Shaping an antibody against a lipoyl-binding domain-containing protein

The target, from Candidatus Buchananbacteria, possibly one domain of the protein: MIGQQGNFIWAIIPRYKRKVRPAPSSGKFIPRRQLLEPVAEKDIVAELIGADEKHELISAQWTGVVLTIAPPSQMQAGQKMYTIGIPV

The starting antibody Fv: VH: QVQLVQSGAEVKKPGASVKLSCKASGFTFKRSVISWVRQAPGQGLEWMGEILMALGSSNYAQKFQGRVTITADTSTSTAYMELSSLRSEDTAVYYCARNKVGQDSELDRIYLLGLDSWGQGTLVTVSS VL: DIQMTQSPSSLSASVGDKVTITCHASQGINSFLAWYQQKPGKAPKPLIYAASNLASGVPSRFSGGGSGADYTLTISSLQPEDFATYYCQQLYSSPWTFGQGTKVEIK

In silico complex, binder last:
């Protein structure tokens, strides 16, 4: 596990808005982007595979930068999938 | 395979400026964080500042604020550091280095974990 | 700014000795600490990140430990190629400050 608390990088980097994207449903999460990768609105960021094995493609709702993204994992609806940063 | 290749040695007079380059290969430059660190002869390492490529944001150690400018050109995968108003105390080897990036377990923050790839260094000599 | 103080400033040791270098931070840094090895005329090389994780290609005789404000780098059996200067760096709060270095000389 990388770090637990107390990284202060954000205190000295120009502020930007964060947009959290929660999972719309439960399922197997497959990320399609990497940390600090630029994305445009409608770009595919991830997939979510439900219990019925249907694939839901998760598109970015904002143009920005991937600030955080979950590893491949089983997710519950509402669990954070990723965060997009939008520069001010 | 990761490489940071720096520009050649410079000799400058007091009051001048120097702009050093650092060309990256073997990793995704536009997602990286590049730091600049200097080392005066016989002395330790001194962190000067960094650039977060994804946001085009730079931050500097307060000691260098106002004299240092760190920029990048993502089309050539090259970082730059410019230091102005040079003095003899600025005589040093200047390194660029990539800072390792991680995220916390709550997915709310990113962390910098240390300089995991270094350039070969550029000697800057400031003399009258 | 967080000040990093290494001890000792220098040491001389024989091949096979156990060597311990300490790094004290002026406040707790929650294991956001890296160690580097630098040989004369060369760029530093990463040894350890996040206090205790070995960087790629680093021999297992190197280990890192500690917590809070106090950290150690240990070389369990010193080799001739370990002649170098060692630096710690905190990555808890910018600016990412270094310790002053510890020079290790091999007899």
């Amino acid at each position: 596990m990388i770090g637990q608390q107390g990284n202060f990088i954000w205190a000295i980097i120009p502020r930007y808005k964060r947009k959290v994207r929660p999972a719309p449903s439960s399922g197997k999460f497959i990320p399609r982007r990497q940390l600090l990768e630029p994305v445009a609105e409608k770009d595919i960021v991830a997939e979510l595979i439900g219990a019925d094995e249907k694939h839901e493609l998760i598109s970015a709702q904002w143009t920005g930068v991937v600030l955080t993204i979950a590893p491949p994992s089983q997710m519950q609806a509402g669990q954070k999938m990723y965060t997009i940063g939008i520069p001010v | 395979q990761v490489q940071l290749v720096q520009s050649g040695a410079e000799v400058k007079k007091p009051g001048a400026s120097v702009k050093l380059s650092c060309k990256a290969s073997g990793f995704t430059f536009k997602r990286s964080v590049i730091s600049w660190v200097r080392q005066a002869p016989g002395q330790g390492l001194e962190w000067m500042g960094e650039i977060l490529m994804a946001l085009g944001s730079s931050n500097y150690a307060q000691k260098f604020q106002g004299r240092v400018t760190i920029t990048a050109d993502t089309s050539t995968s090259t970082a730059y550091m410019e230091l102005s108003s040079l003095r003899s105390e600025d005589t040093a080897v200047y390194y660029c280095a990539r800072n390792k990036v991680g995220q916390d377990s709550e997915l709310d923050r990113i962390y910098l974990l240390g300089l995991d790839s270094w350039g070969q260094g550029t000697l800057v000599t400031v003399s009258s | 700014d967080i000040q990093m103080t290494q001890s000792p400033s220098s040491l001389s040791a024989s091949v096979g000795d156990k060597v311990t270098i300490t790094c004290h931070a002026s406040q707790g840094i929650n294991s956001f600490l890296a160690w580097y090895q630098q040989k004369p005329g060369k760029a530093p090389k990463p040894l350890i990140y996040a206090a205790s994780n070995l960087a790629s290609g680093v021999p297992s005789r190197f280990s890192g430990g500690g917590s809070g404000a106090d950290y150690t780098l240990t070389i369990s059996s010193l080799q001739p190629e370990d002649f170098a200067t060692y630096y710690c760096q905190q990555l808890y709060s910018s600016p990412w400050t270094f310790g002053q270095g510890t020079k290790v000389e091999i007899k």

The site takes in the target's helix from Phe8 to Ile12, the loops flanking it, and stretches around Leu36, Thr68 and Lys80. Antibody numbering is sequential along each chain. Every structure and binding effect here is computed, and none is measured. Each round alters the parent, the best design so far, beginning with an Fv that the prediction cannot place reliably on the target.

1. Q: Could heavy-chain alanine 54 to tyrosine, heavy-chain glycine 102 to isoleucine and light-chain asparagine 30 to glutamine cost the binder some grip? A: Yes, the predicted grip loosens, and the parent stays. Neither design docks convincingly, so contacts offer no explanation.

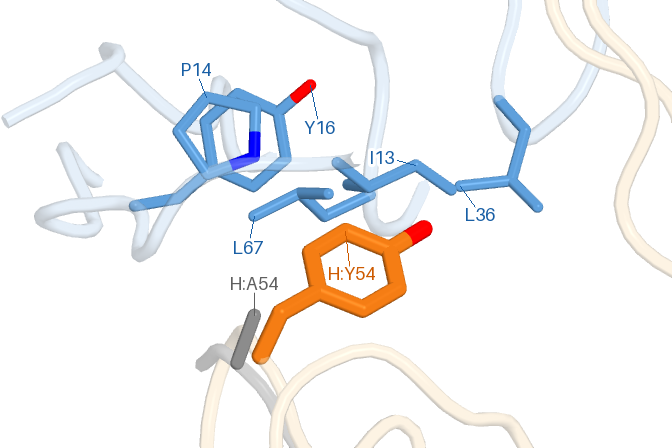
Heavy-chain alanine 54 to tyrosine near target Ile13, Tyr16 and Leu36, with the old side chain gray, the new one orange and target residues blue. In every panel, a dashed line is a polar contact in that particular model; the text goes by what most predictions agree on, which may be fewer bonds.

2. Q: Does the variant with heavy-chain arginine 31 to glutamine and glutamine 103 to lysine hold on more tightly? A: Seemingly not; its predicted grip loosens, and both changes are dropped. The docking remains too uncertain to say why.

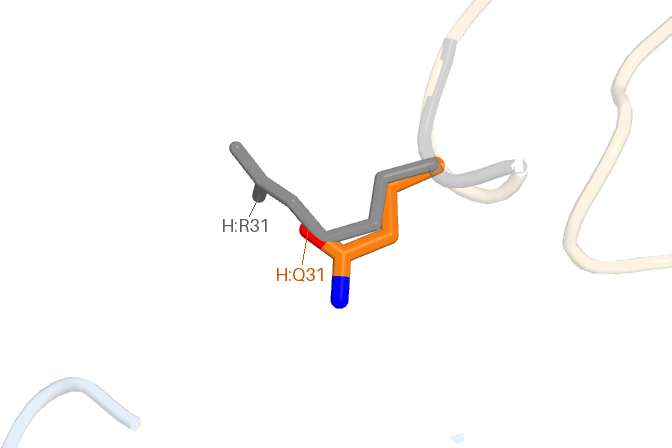
Heavy-chain arginine 31 to glutamine, with no target residue near enough to draw.

3. Q: What is the net effect of heavy-chain leucine 113 to isoleucine, in CDR-H3? A: A large predicted gain, making this the parent. The Fv now docks credibly, yet Ile113 has no consistent target contact. Its branching near the backbone may help shape the loop.

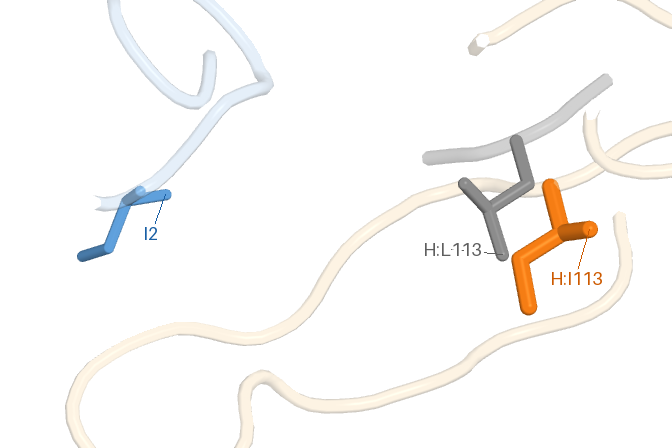
Heavy-chain leucine 113 to isoleucine near target Ile2.

4. Q: Light-chain Ser93 makes no lasting contact. Will serine 93 to asparagine let the binder engage more strongly? A: No, about as strongly in the prediction, so serine stays. Asparagine reaches target Gln4, but this polar touch apparently adds little.

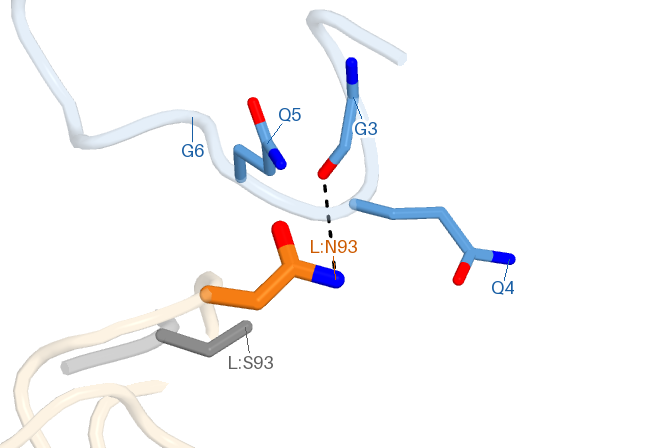
Light-chain serine 93 to asparagine beside target Gly3 to Gly6.

5. Q: Light-chain Ser94 also lacks a stable contact. Could serine 94 to threonine cost some grip? A: No, the modelled grip stays as before, and so does the parent. The added methyl group finds no regular partner.

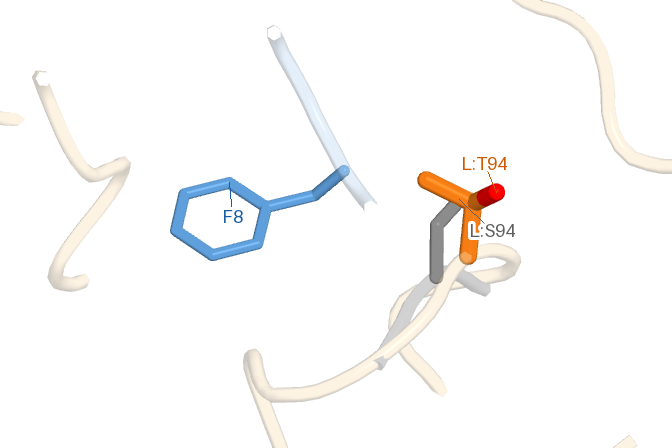
Light-chain serine 94 to threonine near target Phe8.

6. Q: Heavy-chain Leu107 lies against target Thr68, Ile69, Ala70 and Lys80, its backbone hydrogen-bonding to Thr68, while heavy-chain Tyr111 touches target Asn7. Does the variant with leucine 107 to glutamate and tyrosine 111 to phenylalanine hold tighter? A: Seemingly not; its predicted grip loosens greatly, and it is dropped. Reliable docking disappears. A charge may suit that largely nonpolar patch poorly, though the lost hydroxyl could also matter.

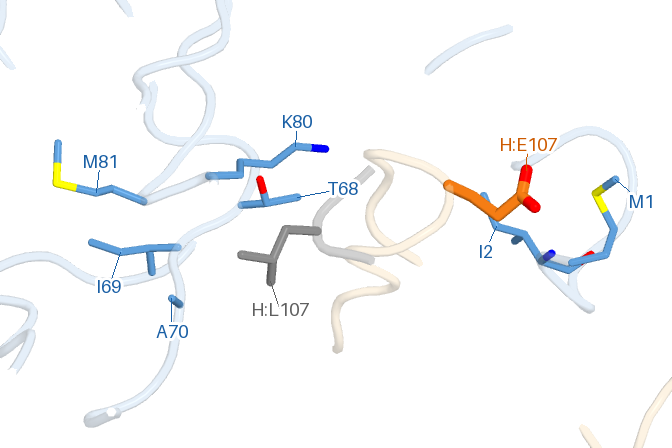
Heavy-chain leucine 107 to glutamate near target Thr68, Ile69, Ala70 and Lys80.

7. Q: Heavy-chain Gln103 touches target Leu35 and Thr68 and hydrogen-bonds to the Ile69 backbone. Light-chain Tyr92 touches target Gly3 and bonds to its backbone. What is the net effect of glutamine 103 to tyrosine with tyrosine 92 to asparagine? A: A large predicted loss, so the parent stands. No dependable pose remains. Either change could break a hydrogen bond that positions its loop.

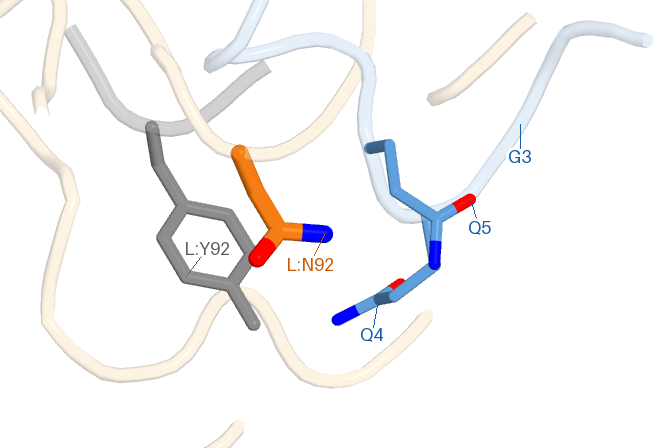
Light-chain tyrosine 92 to asparagine near target Gly3, Gln4 and Gln5.

8. Q: Heavy-chain Asn59 has no persistent contact. Will asparagine 59 to glutamine strengthen engagement? A: No, predicted binding is similar, and asparagine stays. The longer amide gains no partner, and heavy-chain Val101 loses target Leu35.

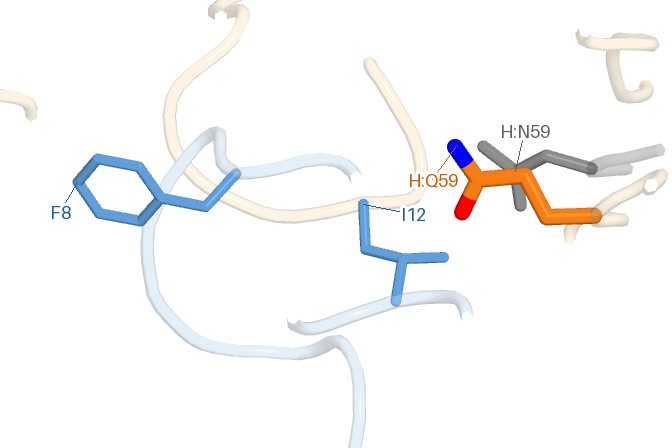
Heavy-chain asparagine 59 to glutamine near target Phe8 and Ile12.

9. Q: Heavy-chain Ile110 nestles against target Ile9, Leu35 and Leu36. Could isoleucine 110 to proline cost some grip? A: No, the computed grip holds level, and the parent is retained. Proline adds target Phe8 and Leu67, and CDR-H2 finds new packing as the pose shifts. However, the backbones of heavy-chain Glu106 and Leu107 lose hydrogen bonds to target Lys80 and Thr68, perhaps cancelling the benefit.

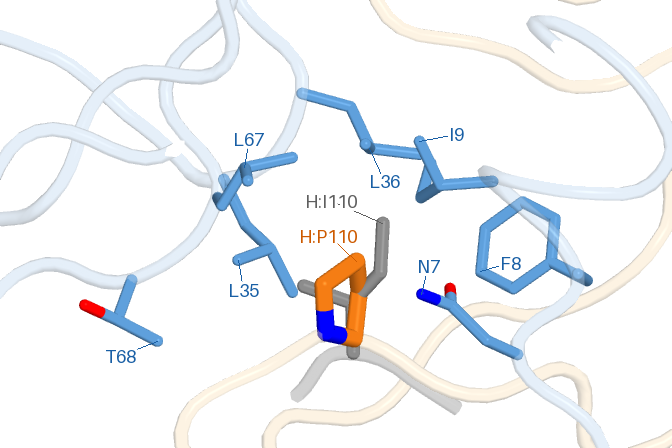
Heavy-chain isoleucine 110 to proline among target Phe8, Ile9, Leu35, Leu36 and Leu67.

10. Q: Light-chain Gln27 has no regular hold on the target. Does the glutamine 27 to leucine variant bind more tightly? A: Seemingly not; its predicted grip loosens sharply, and glutamine stays. The docking becomes unreliable, which the contacts do not explain.

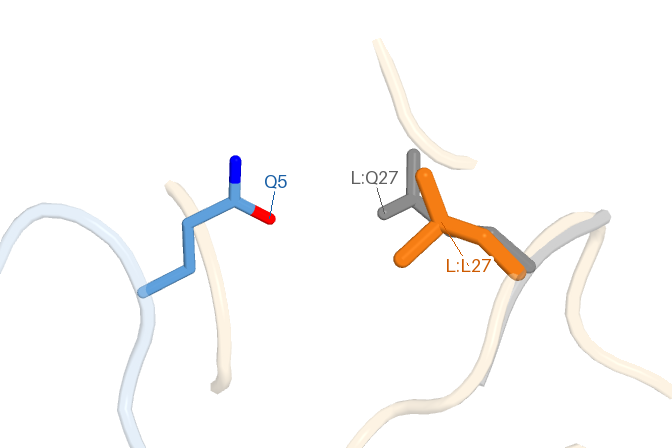
Light-chain glutamine 27 to leucine near target Gln5.

11. Q: In the heavy chain, Val101 rests on target Leu35 and Leu36, Gly102 grazes Leu35, and Leu107 covers the target's Thr68 patch. What is the net effect of valine 101 to leucine, glycine 102 to serine and leucine 107 to glutamine? A: A large predicted loss, and all are discarded. The pose is again uncertain. As in round 6, the patch may miss its nonpolar cover, but the other changes could be responsible.

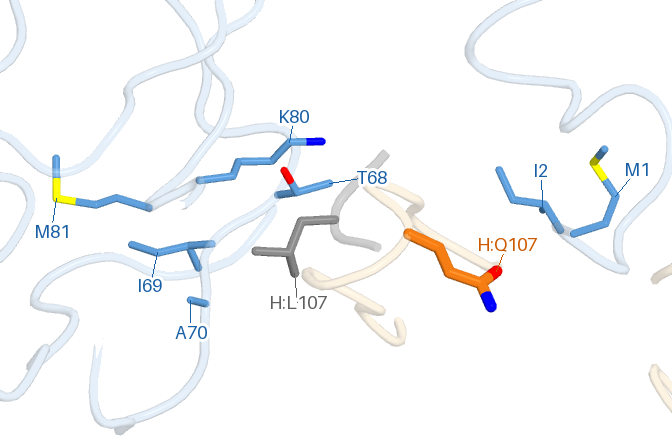
Heavy-chain leucine 107 to glutamine near target Thr68, Ile69, Ala70 and Lys80.

12. Q: Heavy-chain Gly102 only brushes target Leu35. Will glycine 102 to isoleucine, alone, strengthen engagement? A: No, modelled binding is about equal, so glycine stays. Isoleucine skims target Ile2 and Leu35 while heavy-chain Val101 loses Leu35, suggesting tolerated but unproductive bulk.

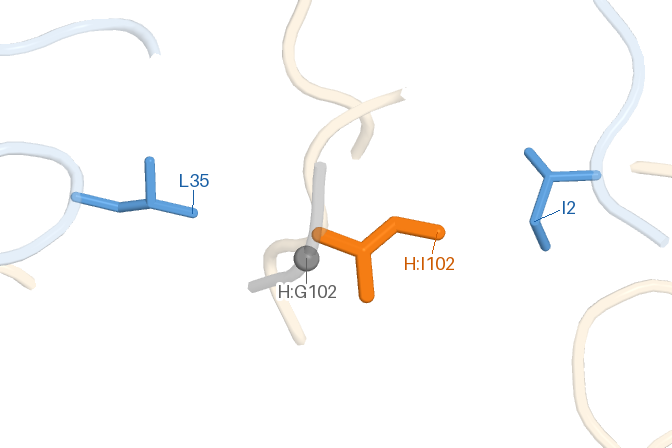
Heavy-chain glycine 102 to isoleucine near target Ile2 and Leu35.

13. Q: Heavy-chain Tyr111 touches target Asn7, heavy-chain Leu112 grazes target Ile9, and light-chain Leu91 has no firm contact. Could tyrosine 111 to threonine, leucine 112 to glycine and leucine 91 to tyrosine cost some grip? A: Yes, the predicted grip loosens, and the parent remains. Thr111 and Gly112 merely skim the target helix, and Tyr91 finds no partner. The pose shifts, bringing heavy-chain Ile110 onto target Trp10 but breaking hydrogen bonds to target Thr68 and Lys80. The smaller residues may support CDR-H3 less well.

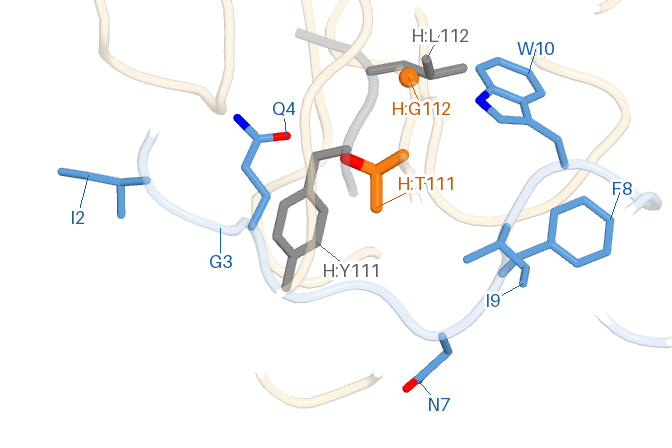
Heavy-chain tyrosine 111 to threonine and leucine 112 to glycine near target Asn7, Ile9 and Trp10.

14. Q: Heavy-chain Leu55 sits against target Tyr16 and Val65, and heavy-chain Ser57 brushes target Ile13. Does the variant with leucine 55 to tryptophan and serine 57 to methionine hold tighter? A: Seemingly not; its predicted grip is far looser, and it is dropped. It has no trustworthy pose, possibly because the bulkier pair crowds CDR-H2 against the target.

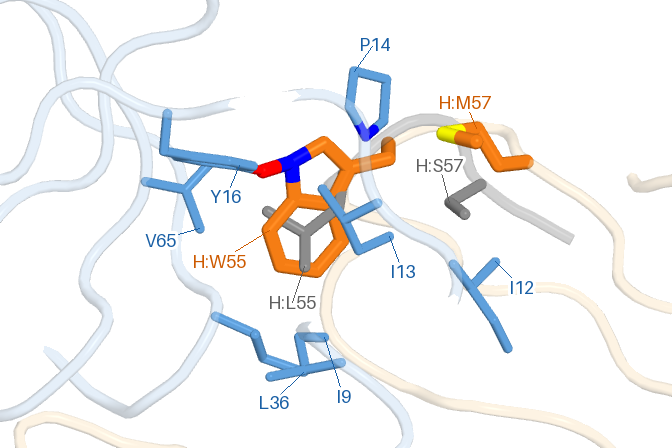
Heavy-chain leucine 55 to tryptophan and serine 57 to methionine near target Ile13, Tyr16 and Val65.

15. Q: Neither heavy-chain Ser105 nor light-chain Asn30 keeps a target contact. What is the net effect of serine 105 to phenylalanine with asparagine 30 to serine? A: A predicted gain, and both enter the parent. Ser30 stays out of contact. Phe105 covers target Thr68, Ile69, Ala70, Lys80 and Met81, its backbone bonding to Lys80. Heavy-chain Asp108 gains hydrogen bonds to target Thr68 and Thr83, while heavy-chain Glu106 and Leu107 lose their backbone bonds. The broad ring plausibly takes over Leu107's role, though neither change is tested alone.

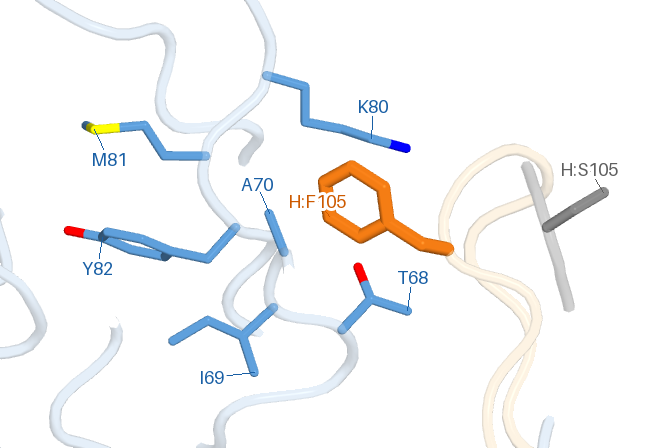
Heavy-chain serine 105 to phenylalanine near target Thr68, Ile69, Ala70, Lys80 and Met81.

16. Q: Heavy-chain Ile110 now touches target Ile9, Leu36 and Leu67. Will isoleucine 110 to proline let this parent engage more strongly? A: Yes, more strongly in the prediction, and proline is carried forward. It meets target Phe8, Leu35, Leu36 and Leu67. Heavy-chain Lys30 gains a salt bridge to target Glu37, though it nears the like-charged Arg33, and some packing elsewhere is lost. Unlike in round 9, this parent has already given up the backbone bonds at 106 and 107, so proline's rigid, nonpolar ring may come at less cost.

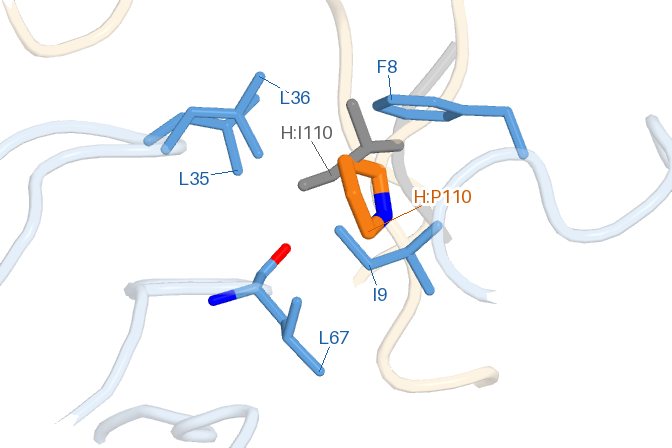
Heavy-chain isoleucine 110 to proline among target Phe8, Ile9, Leu35, Leu36 and Leu67.

17. Q: In the heavy chain, Ser58 grazes target Ile12, Lys100 has no steady partner, and Leu107 now only brushes target Arg18. Could serine 58 to threonine, lysine 100 to leucine and leucine 107 to threonine cost some grip? A: No, the predicted grip tightens, and all three join the parent. The new residues touch the target lightly at most. However, heavy-chain Ser57 gains a hydrogen bond to the target's Ile12 backbone, and heavy-chain Arg109 meets target Ile9. Phe105 loses some packing, and Asp108 a salt bridge to target Arg18. The benefit looks indirect and cannot be assigned to one change. Position 107 probably accepts a polar residue now because Phe105 covers its former patch.

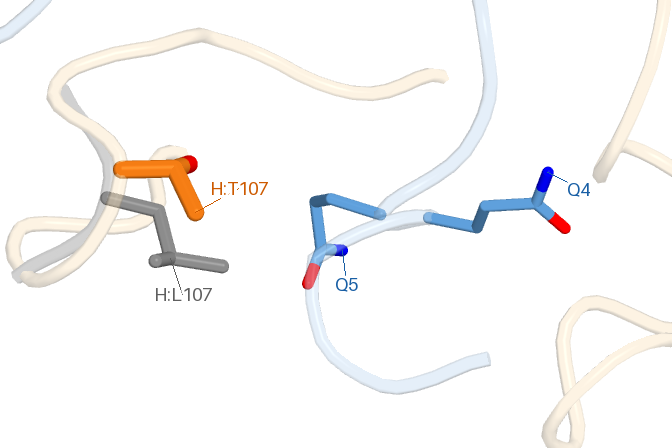
Heavy-chain leucine 107 to threonine near target Gln4 and Gln5.

18. Q: Heavy-chain Arg31 lies along target Gln34, Leu36 and Glu37 and hydrogen-bonds to the Leu35 backbone. Does the arginine 31 to phenylalanine variant hold tighter? A: Seemingly not; its predicted grip loosens, and arginine stays. The ring keeps that packing and adds target Pro38, but cannot form the hydrogen bond. Losing that bond, and a positive charge beside target Glu37, likely outweighs the added contact.

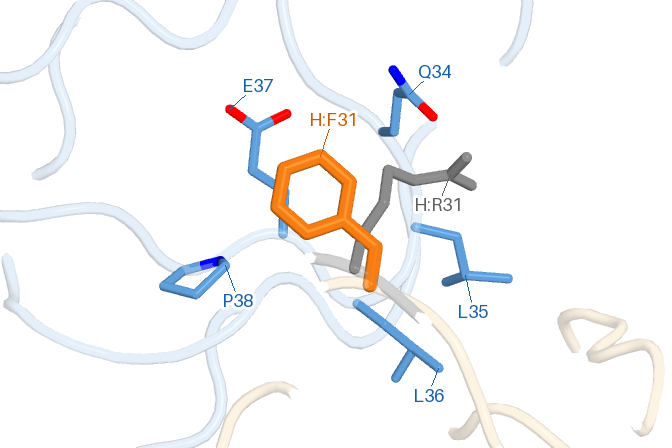
Heavy-chain arginine 31 to phenylalanine beside target Gln34 to Pro38.

The best design is the parent from round 17, with a confidently modelled interface and far better predicted binding than the start: VH: QVQLVQSGAEVKKPGASVKLSCKASGFTFKRSVISWVRQAPGQGLEWMGEILMALGSTNYAQKFQGRVTITADTSTSTAYMELSSLRSEDTAVYYCARNLVGQDFETDRPYLIGLDSWGQGTLVTVSS VL: DIQMTQSPSSLSASVGDKVTITCHASQGISSFLAWYQQKPGKAPKPLIYAASNLASGVPSRFSGGGSGADYTLTISSLQPEDFATYYCQQLYSSPWTFGQGTKVEIK

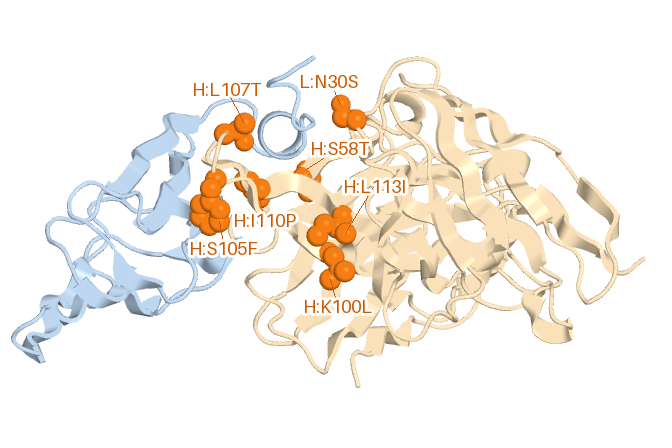
The final complex, with the target pale blue, the binder pale orange and side chains differing from the start as orange spheres.

What does this target want from a binder? The predictions favor a nonpolar centre supplied by the heavy chain. Compact Pro110 fits among target Phe8, Ile9, Leu36 and Leu67, Val101 meets Leu35 and Leu36, and aromatic Phe105 covers Thr68 to Ala70. In CDR-H2, small to medium nonpolar side chains at 52, 54 and 55 cover target Ile12, Ile13, Pro38 and Val65.

Around that centre, they favor polar partners. Heavy-chain Arg31, Ser57 and Gln103 hydrogen-bond to the target backbone at Leu35, Ile12 and Ile69, and heavy-chain Asp108 pairs with target Lys80. Light-chain Tyr92, Ser93 and Ser94 all bond to target Asn7.

They argue against trading those hydrogen bonds for bulk, enlarging heavy-chain 55 and 57 together, or leaving the target's Thr68 patch without nonpolar cover, though much of this evidence comes from combined changes. They also favor keeping heavy-chain Ile113 and light-chain Gln27, which matter without steady contact, and retrying a neutral change once its neighbours have changed.